User: The target is the Phage-Barnase-EndoU-ColicinE5/D-RelE like nuclease 2 domain-containing protein from Bacillota.

Target sequence: MDILPKKKKESATDPYTTANTMAALEFDANDVCEELKAITVKDYAETMFDDRNAAAPPFFVFYRNIQTKDVYIKVKIRDKATGKVFCVSFHFVRYPKPSPLPYEG

Starting nanobody, numbered sequentially along the chain: QVQLVETGGGLVQTGGSLRLSCKASGRTSSIKSMGWFRQAPGKERDFVAKITWIGGRTTYADSVKGRFTISRDNASNMVYLLMNNLKPEDTAVYYCAAGSSALAPVIDEDDFFYWGQGTQVTVSS

Predicted starting complex, target first:
Amino acid sequence: MDILPKKKKESATDPYTTANTMAALEFDANDVCEELKAITVKDYAETMFDDRNAAAPPFFVFYRNIQTKDVYIKVKIRDKATGKVFCVSFHFVRYPKPSPLPYEG
Amino acid sequence: QVQLVETGGGLVQTGGSLRLSCKASGRTSSIKSMGWFRQAPGKERDFVAKITWIGGRTTYADSVKGRFTISRDNASNMVYLLMNNLKPEDTAVYYCAAGSSALAPVIDEDDFFYWGQGTQVTVSS
Repeated sequence: MDILPKKKKESATDPYTTANTMAALEFDANDVCEELKAITVKDYAETMFDDRNAAAPPFFVFYRNIQTKDVYIKVKIRDKATGKVFCVSFHFVRYPKPSPLPYEG
Repeated sequence: QVQLVETGGGLVQTGGSLRLSCKASGRTSSIKSMGWFRQAPGKERDFVAKITWIGGRTTYADSVKGRFTISRDNASNMVYLLMNNLKPEDTAVYYCAAGSSALAPVIDEDDFFYWGQGTQVTVSS
């Protein structure tokens, strides 16, 4: 399962970016991949569609608690047959996560 | 397939108030939330406020909380930003945006797929 962080210029001091979140957790790409593999339906928050492109795959949003902090996770399916995804976002939450999540129990 | 048009910008003195309006037209049933962003001269575009289409839940940037109020009029497909106690640092182009996230705390620009052309707000000292 390949994980490709979103490309954008990020502030070195903003803790709510993928790069700075990974640095704070001491995570490399493999660590992020293991977290994505551990996602369950209870972590699910929403599915987002790009209405401008009906052929585009949707984004799936999850929240996970990692090292006592809530992390916002957004993925896009790249290859359904192999389970490959793009990890579009993996960052600490700036605002409290919504509660309850749809399937958290 | 969604068009957003902002109105209500202008020049106002420090301490004054303005109300921005955003009209959504086209295939608006796909919109899950609407919000406002602003860009000051020489700066990056910053989040201001967001309201969800269902439930009317809101998130405000810390710099505007308590001074700005986002609201929605279901009958007219309008979103408003009431800006009170304006300060010179509120001077910016304000953009209306619409997105597919139904979650109030999701404020990333990438989650807003439709954008207006912006309206200028200038706060004189």

Model: All structures and binding outcomes here are computed predictions rather than measurements.

User: What do A102Q, L103A and V106N do in the binder's CDR3?

Model: Together they are predicted to destabilize the complex. In the baseline, the Ala102 backbone hydrogen-bonds to target Glu46, Leu103 rests against target Ala45, Glu46 and Pro98, and Val106 meets target Tyr72. The variant has no reliable pose, so lost hydrophobic contact is only a possible cause.

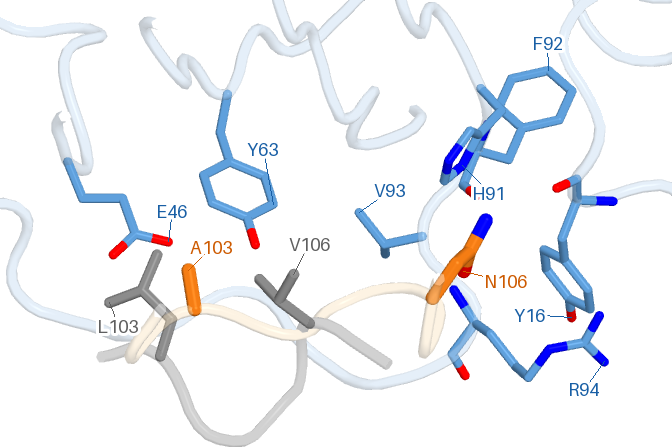
V106N and L103A overlaid on the baseline pose, with old side chains gray, new ones orange, and target residues including Glu46 and Tyr63 blue. Only one of the repeated predictions is pictured each time, with dashes for its possible hydrogen bonds; some don't hold up in repeat predictions, and the text doesn't count them.

User: What about S100G, S101R and P105I in the same loop?

Model: The modelled interface deteriorates sharply. Ser100 and Ser101 normally hydrogen-bond to the target's Phe49 backbone and Glu46, respectively, while Pro105 lies against target Tyr95 and Pro98. The new contacts are uncertain, but removing hydroxyls and a proline may loosen the loop.

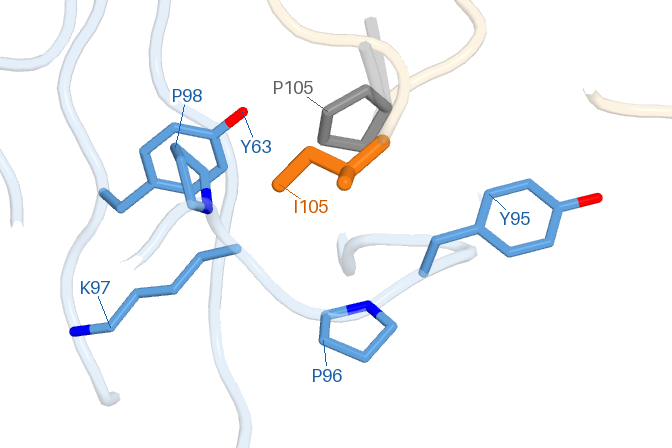
P105I beside target Tyr95, Pro96, Lys97 and Pro98.

User: And S100N, L103K and Y114F?

Model: This is a far poorer predicted binder, with no dependable placement. It alters the hydrogen-bonding Ser100, puts a charge where Leu103 meets target Pro98, and removes the hydroxyl from Tyr114, which bonds to target Asp51. Their effects cannot be separated here.

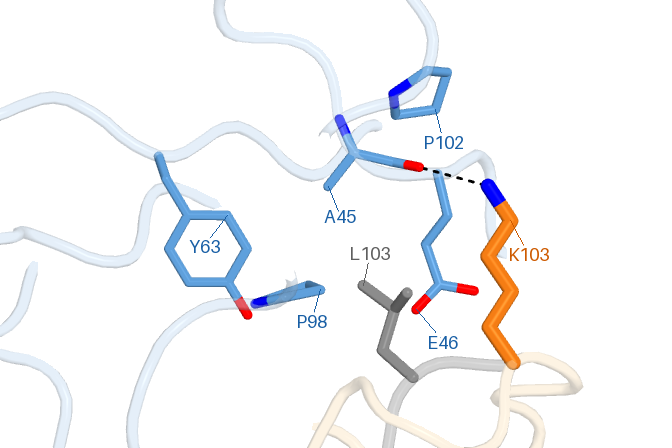
L103K near target Ala45, Glu46 and Pro98.

User: How do T59W in CDR2 and S100W and F113W in CDR3 fare?

Model: They are computed to be strongly unfavorable. In the baseline, Thr59 touches target Tyr95, Ser100 bonds to the target backbone, and Phe113 lies against target Asp50 and Arg52. Tryptophans may crowd these sites, though the variant's geometry is unresolved.

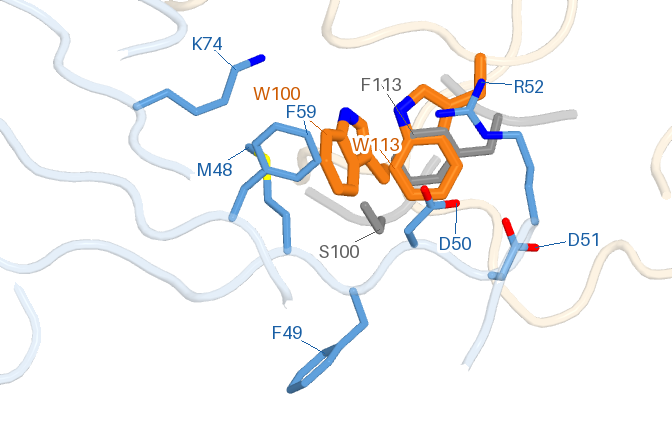
F113W and S100W near target Met48, Phe49, Asp50 and Arg52.

User: What happens with S101D, D110T and D111S?

Model: They are predicted to destabilize the complex greatly. The mutations remove the salt bridges from Asp110 to target Lys6 and Asp111 to target Lys74, and put an acid beside target Glu46. Poorer charge matching is plausible, but no trustworthy pose confirms it.

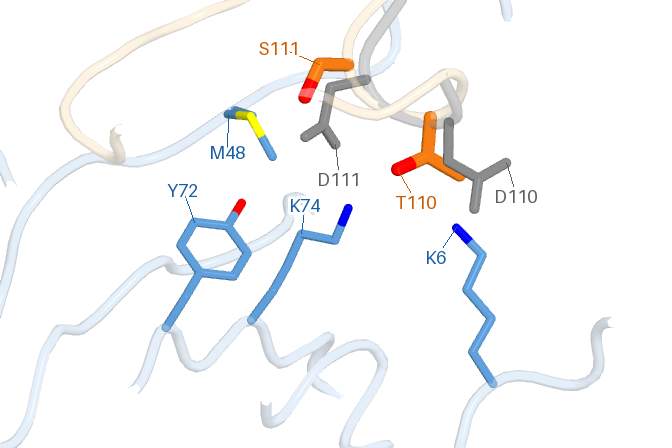
D110T and D111S overlaid on the baseline pose near target Lys6, Met48 and Lys74.

User: What does F113Y do alone?

Model: The modelled interface deteriorates. Tyrosine still lies against target Asp50 and Arg52, but its backbone hydrogen bond to Arg52 is gone, which may explain the cost. Binder Asp108 also trades its bond to target His91 for a salt bridge with target Lys6.

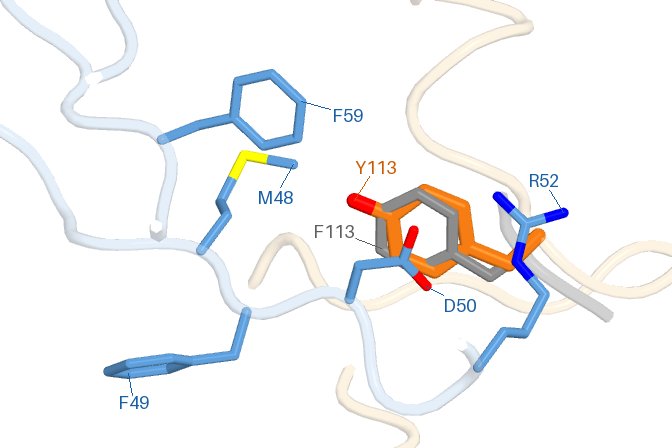
F113Y among target Phe49, Asp50, Arg52 and Phe59.

User: And S100F, S101R and F113W together?

Model: The result is a much poorer predicted binder. Bulky residues replace the serines that bond to target Phe49 and Glu46, and the ring beside target Arg52 grows. Crowding is a reasonable guess, although the new contacts cannot be assigned.

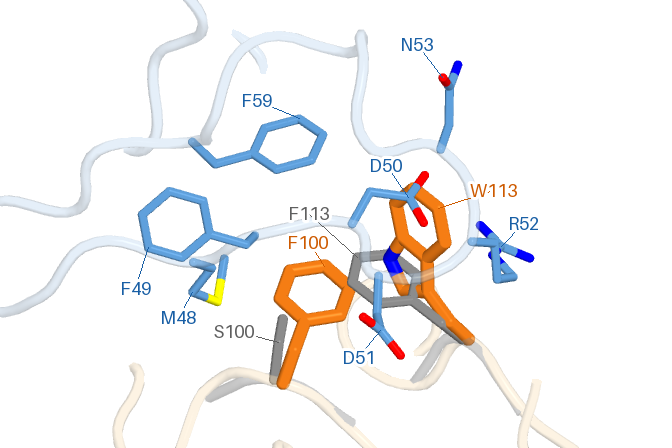
F113W and S100F overlaid on the baseline pose near target Phe49, Asp50 and Arg52.

User: What about Y114F by itself?

Model: It is computed to be unfavorable. Tyr114 leans on target Arg52 and hydrogen-bonds to target Asp51. The variant's placement is uncertain, but phenylalanine lacks only the hydroxyl, which suggests that bond matters.

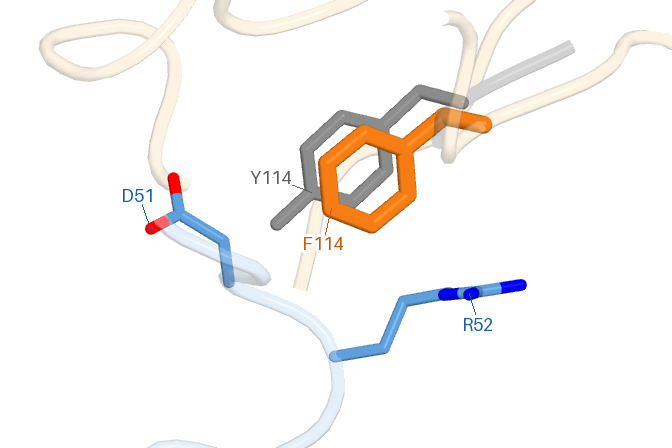
Y114F beside target Asp51 and Arg52.

User: How does P105R compare?

Model: It gives a poorer predicted binder. Proline touches target Tyr95 and Pro98, whereas arginine keeps only Tyr95. It apparently gives up contact without finding a partner for its charge.

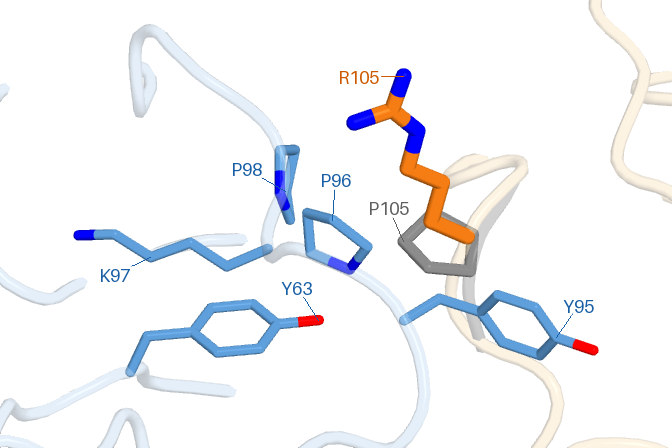
P105R near target Tyr95, Lys97 and Pro98.

User: Suppose S30K in CDR1 comes with A102N and V106L?

Model: The modelled interface deteriorates greatly, leaving no clear binding geometry. In the baseline, Ser30 bonds to target Asp51, the Ala102 backbone bonds to target Glu46, and Val106 touches target Tyr72. Each replacement is larger and may fit poorly, but none can be singled out.

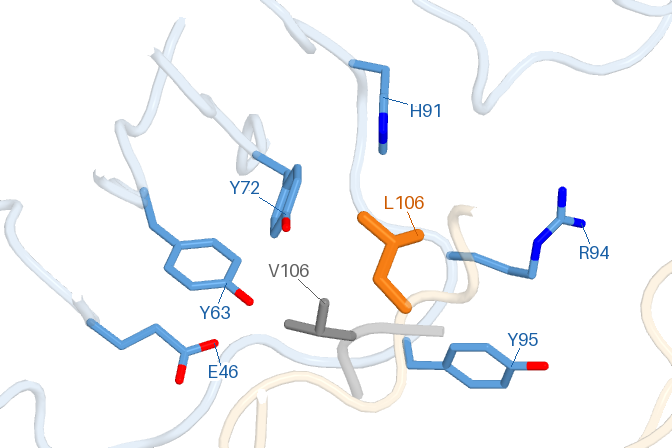
V106L near target Tyr63, Tyr72 and His91.

User: What is the effect of D108F in CDR3?

Model: This mutation is computed to be highly unfavorable. Asp108 hydrogen-bonds to target His91, which a phenyl ring cannot do. No reliable pose emerges, but the site seems to prefer a small polar group.

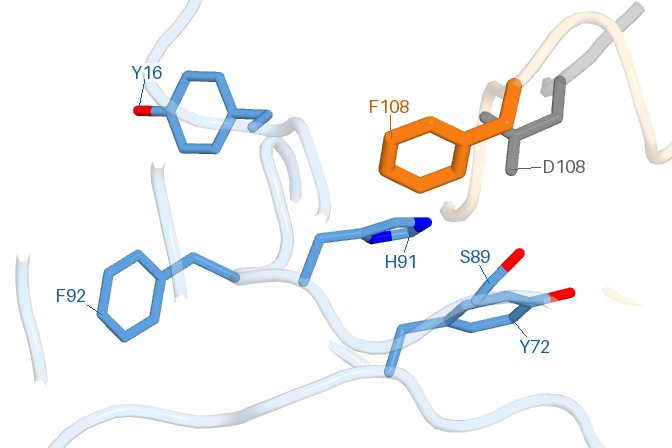
D108F near target Tyr72, Ser89 and His91.

User: And R27S in CDR1, with S101F and A102K?

Model: This step is predicted to destabilize the complex severely. Arg27 only grazes target Asp51, whereas Ser101 and the Ala102 backbone bond to Glu46 on a target strand. Disturbing that pairing may be costly, though the new arrangement is unknown.

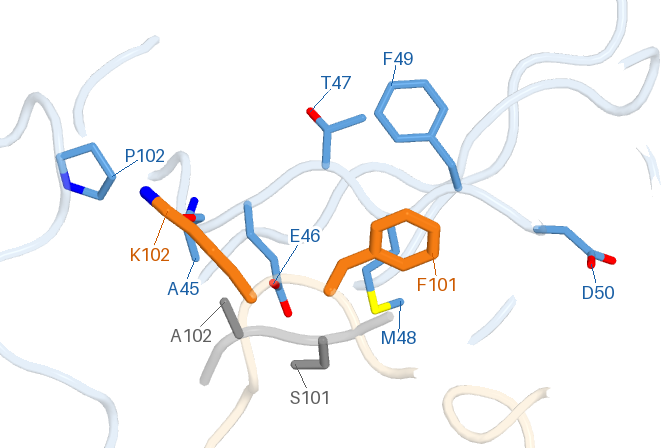
S101F and A102K overlaid on the baseline pose near target Glu46, Thr47 and Met48.

User: What does I107T do in CDR3?

Model: It is predicted to stabilize the complex, and it joins the baseline. The smaller, more polar threonine keeps isoleucine's contact with target Tyr95, while binder Asp108 leaves target His91 for a salt bridge with target Lys6. That switch also accompanies the unfavorable F113Y, so the contacts do not fully explain the gain.

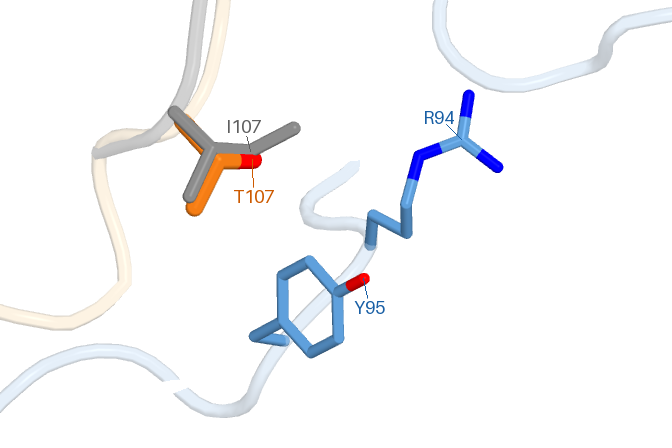
I107T beside target Arg94 and Tyr95.

User: What about V106A on that baseline?

Model: Predicted binding is essentially unchanged, so the mutation is not kept. Alanine gives up most of valine's contact with target Tyr72. Elsewhere, binder Arg45 gains a backbone hydrogen bond to target Lys8, binder Asp110 pairs with target Lys74, and binder Asp108 returns from Lys6 to His91. These shifts may offset one another.

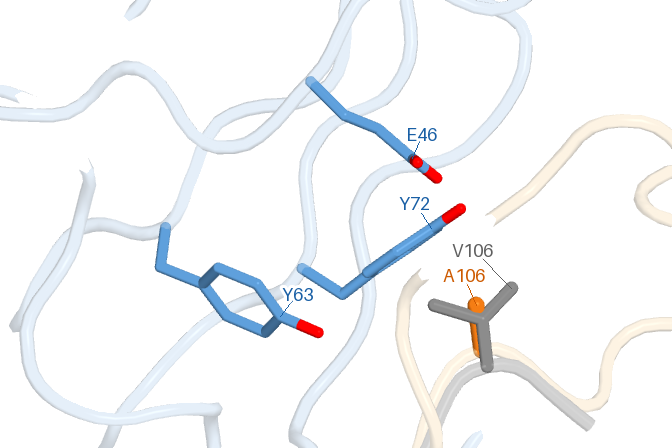
V106A near target Glu46, Tyr63 and Tyr72.

User: And I31T in CDR1, with P105E and V106A?

Model: The modelled interface improves, and all three are carried forward. In the baseline, Pro105 lies along target residues Tyr95 to Pro98. Glu105 instead reaches target Tyr72, His91, Val93 and Arg94, and hydrogen-bonds to the backbone of Arg94 and Tyr95, a good role for a carboxylate. Ala106 only brushes Tyr72 and may leave room for it.

Neither Ile31 nor Thr31 holds a steady target contact. Nearby, binder Thr28 takes over from Ser30 in bonding to target Asp51, and binder Lys32 gains a salt bridge to target Glu46 and a bond to the target's Thr47 backbone. Glu105 is a plausible contributor, but no variant isolates it.

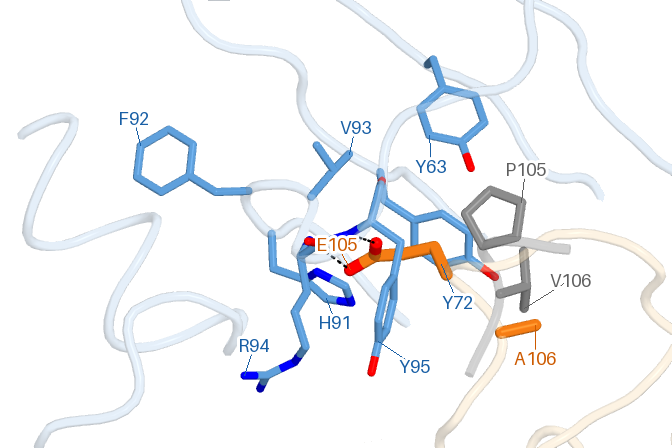
P105E and V106A among target Tyr72, His91, Val93, Arg94 and Tyr95.

User: How do S30R, L103M and F113Y fare?

Model: They are computed to be about neutral, and the baseline stays. Arg30 keeps contact with target Asp51 and adds Phe49. Met103 exchanges target Val61 for Tyr63 and Tyr72. Tyr113 loses target Phe49 and Phe59 but keeps its backbone bond to Arg52, while binder Glu105 loses target His91. Gains and losses may cancel.

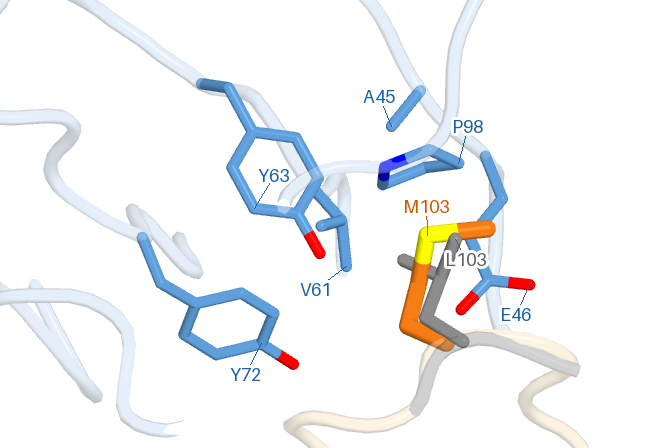
L103M near target Glu46, Val61, Tyr63, Tyr72 and Pro98.

User: Which design is best overall, and what does this target want?

Model: The design carrying I31T, P105E, V106A and I107T is a far better predicted binder than the start, with a confidently modelled interface.

Its sequence: QVQLVETGGGLVQTGGSLRLSCKASGRTSSTKSMGWFRQAPGKERDFVAKITWIGGRTTYADSVKGRFTISRDNASNMVYLLMNNLKPEDTAVYYCAAGSSALAEATDEDDFFYWGQGTQVTVSS

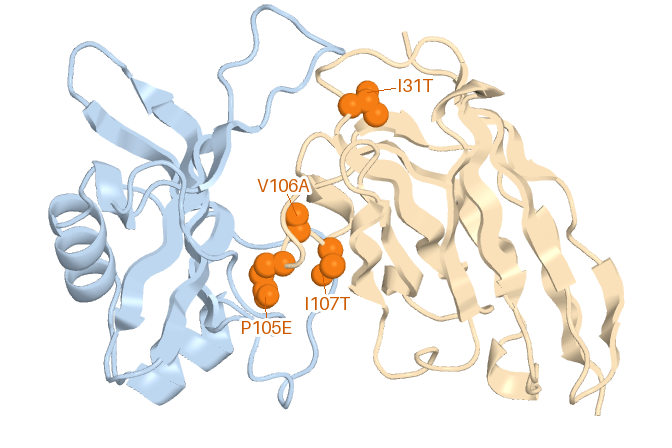
The whole final complex, with the target pale blue, the binder pale orange and side chains that differ from the start as orange spheres.

The predictions favor an interface carried mainly by CDR3. They favor small residues at binder positions 100 to 102, hydrogen-bonding to target Glu46 and Phe49, and a sizeable hydrophobic residue at 103, though this evidence comes from combined mutations. Toward the target's Arg94 and Tyr95 loop, they favor Thr107, and Glu105 in the company of Ala106 and Thr31.

They also favor keeping acids at binder positions 108 and 111 opposite target Lys6 and Lys74, Phe113 against target Arg52, and the Tyr114 hydroxyl for target Asp51. Binder Thr28 and Lys32 add polar support from CDR1, and framework Asp46 pairs with target Lys8. The predictions argue against combinations that add bulk at 100 to 102 or strip CDR3 of its salt bridges, and against arginine at 105 or phenylalanine at 108 or 114.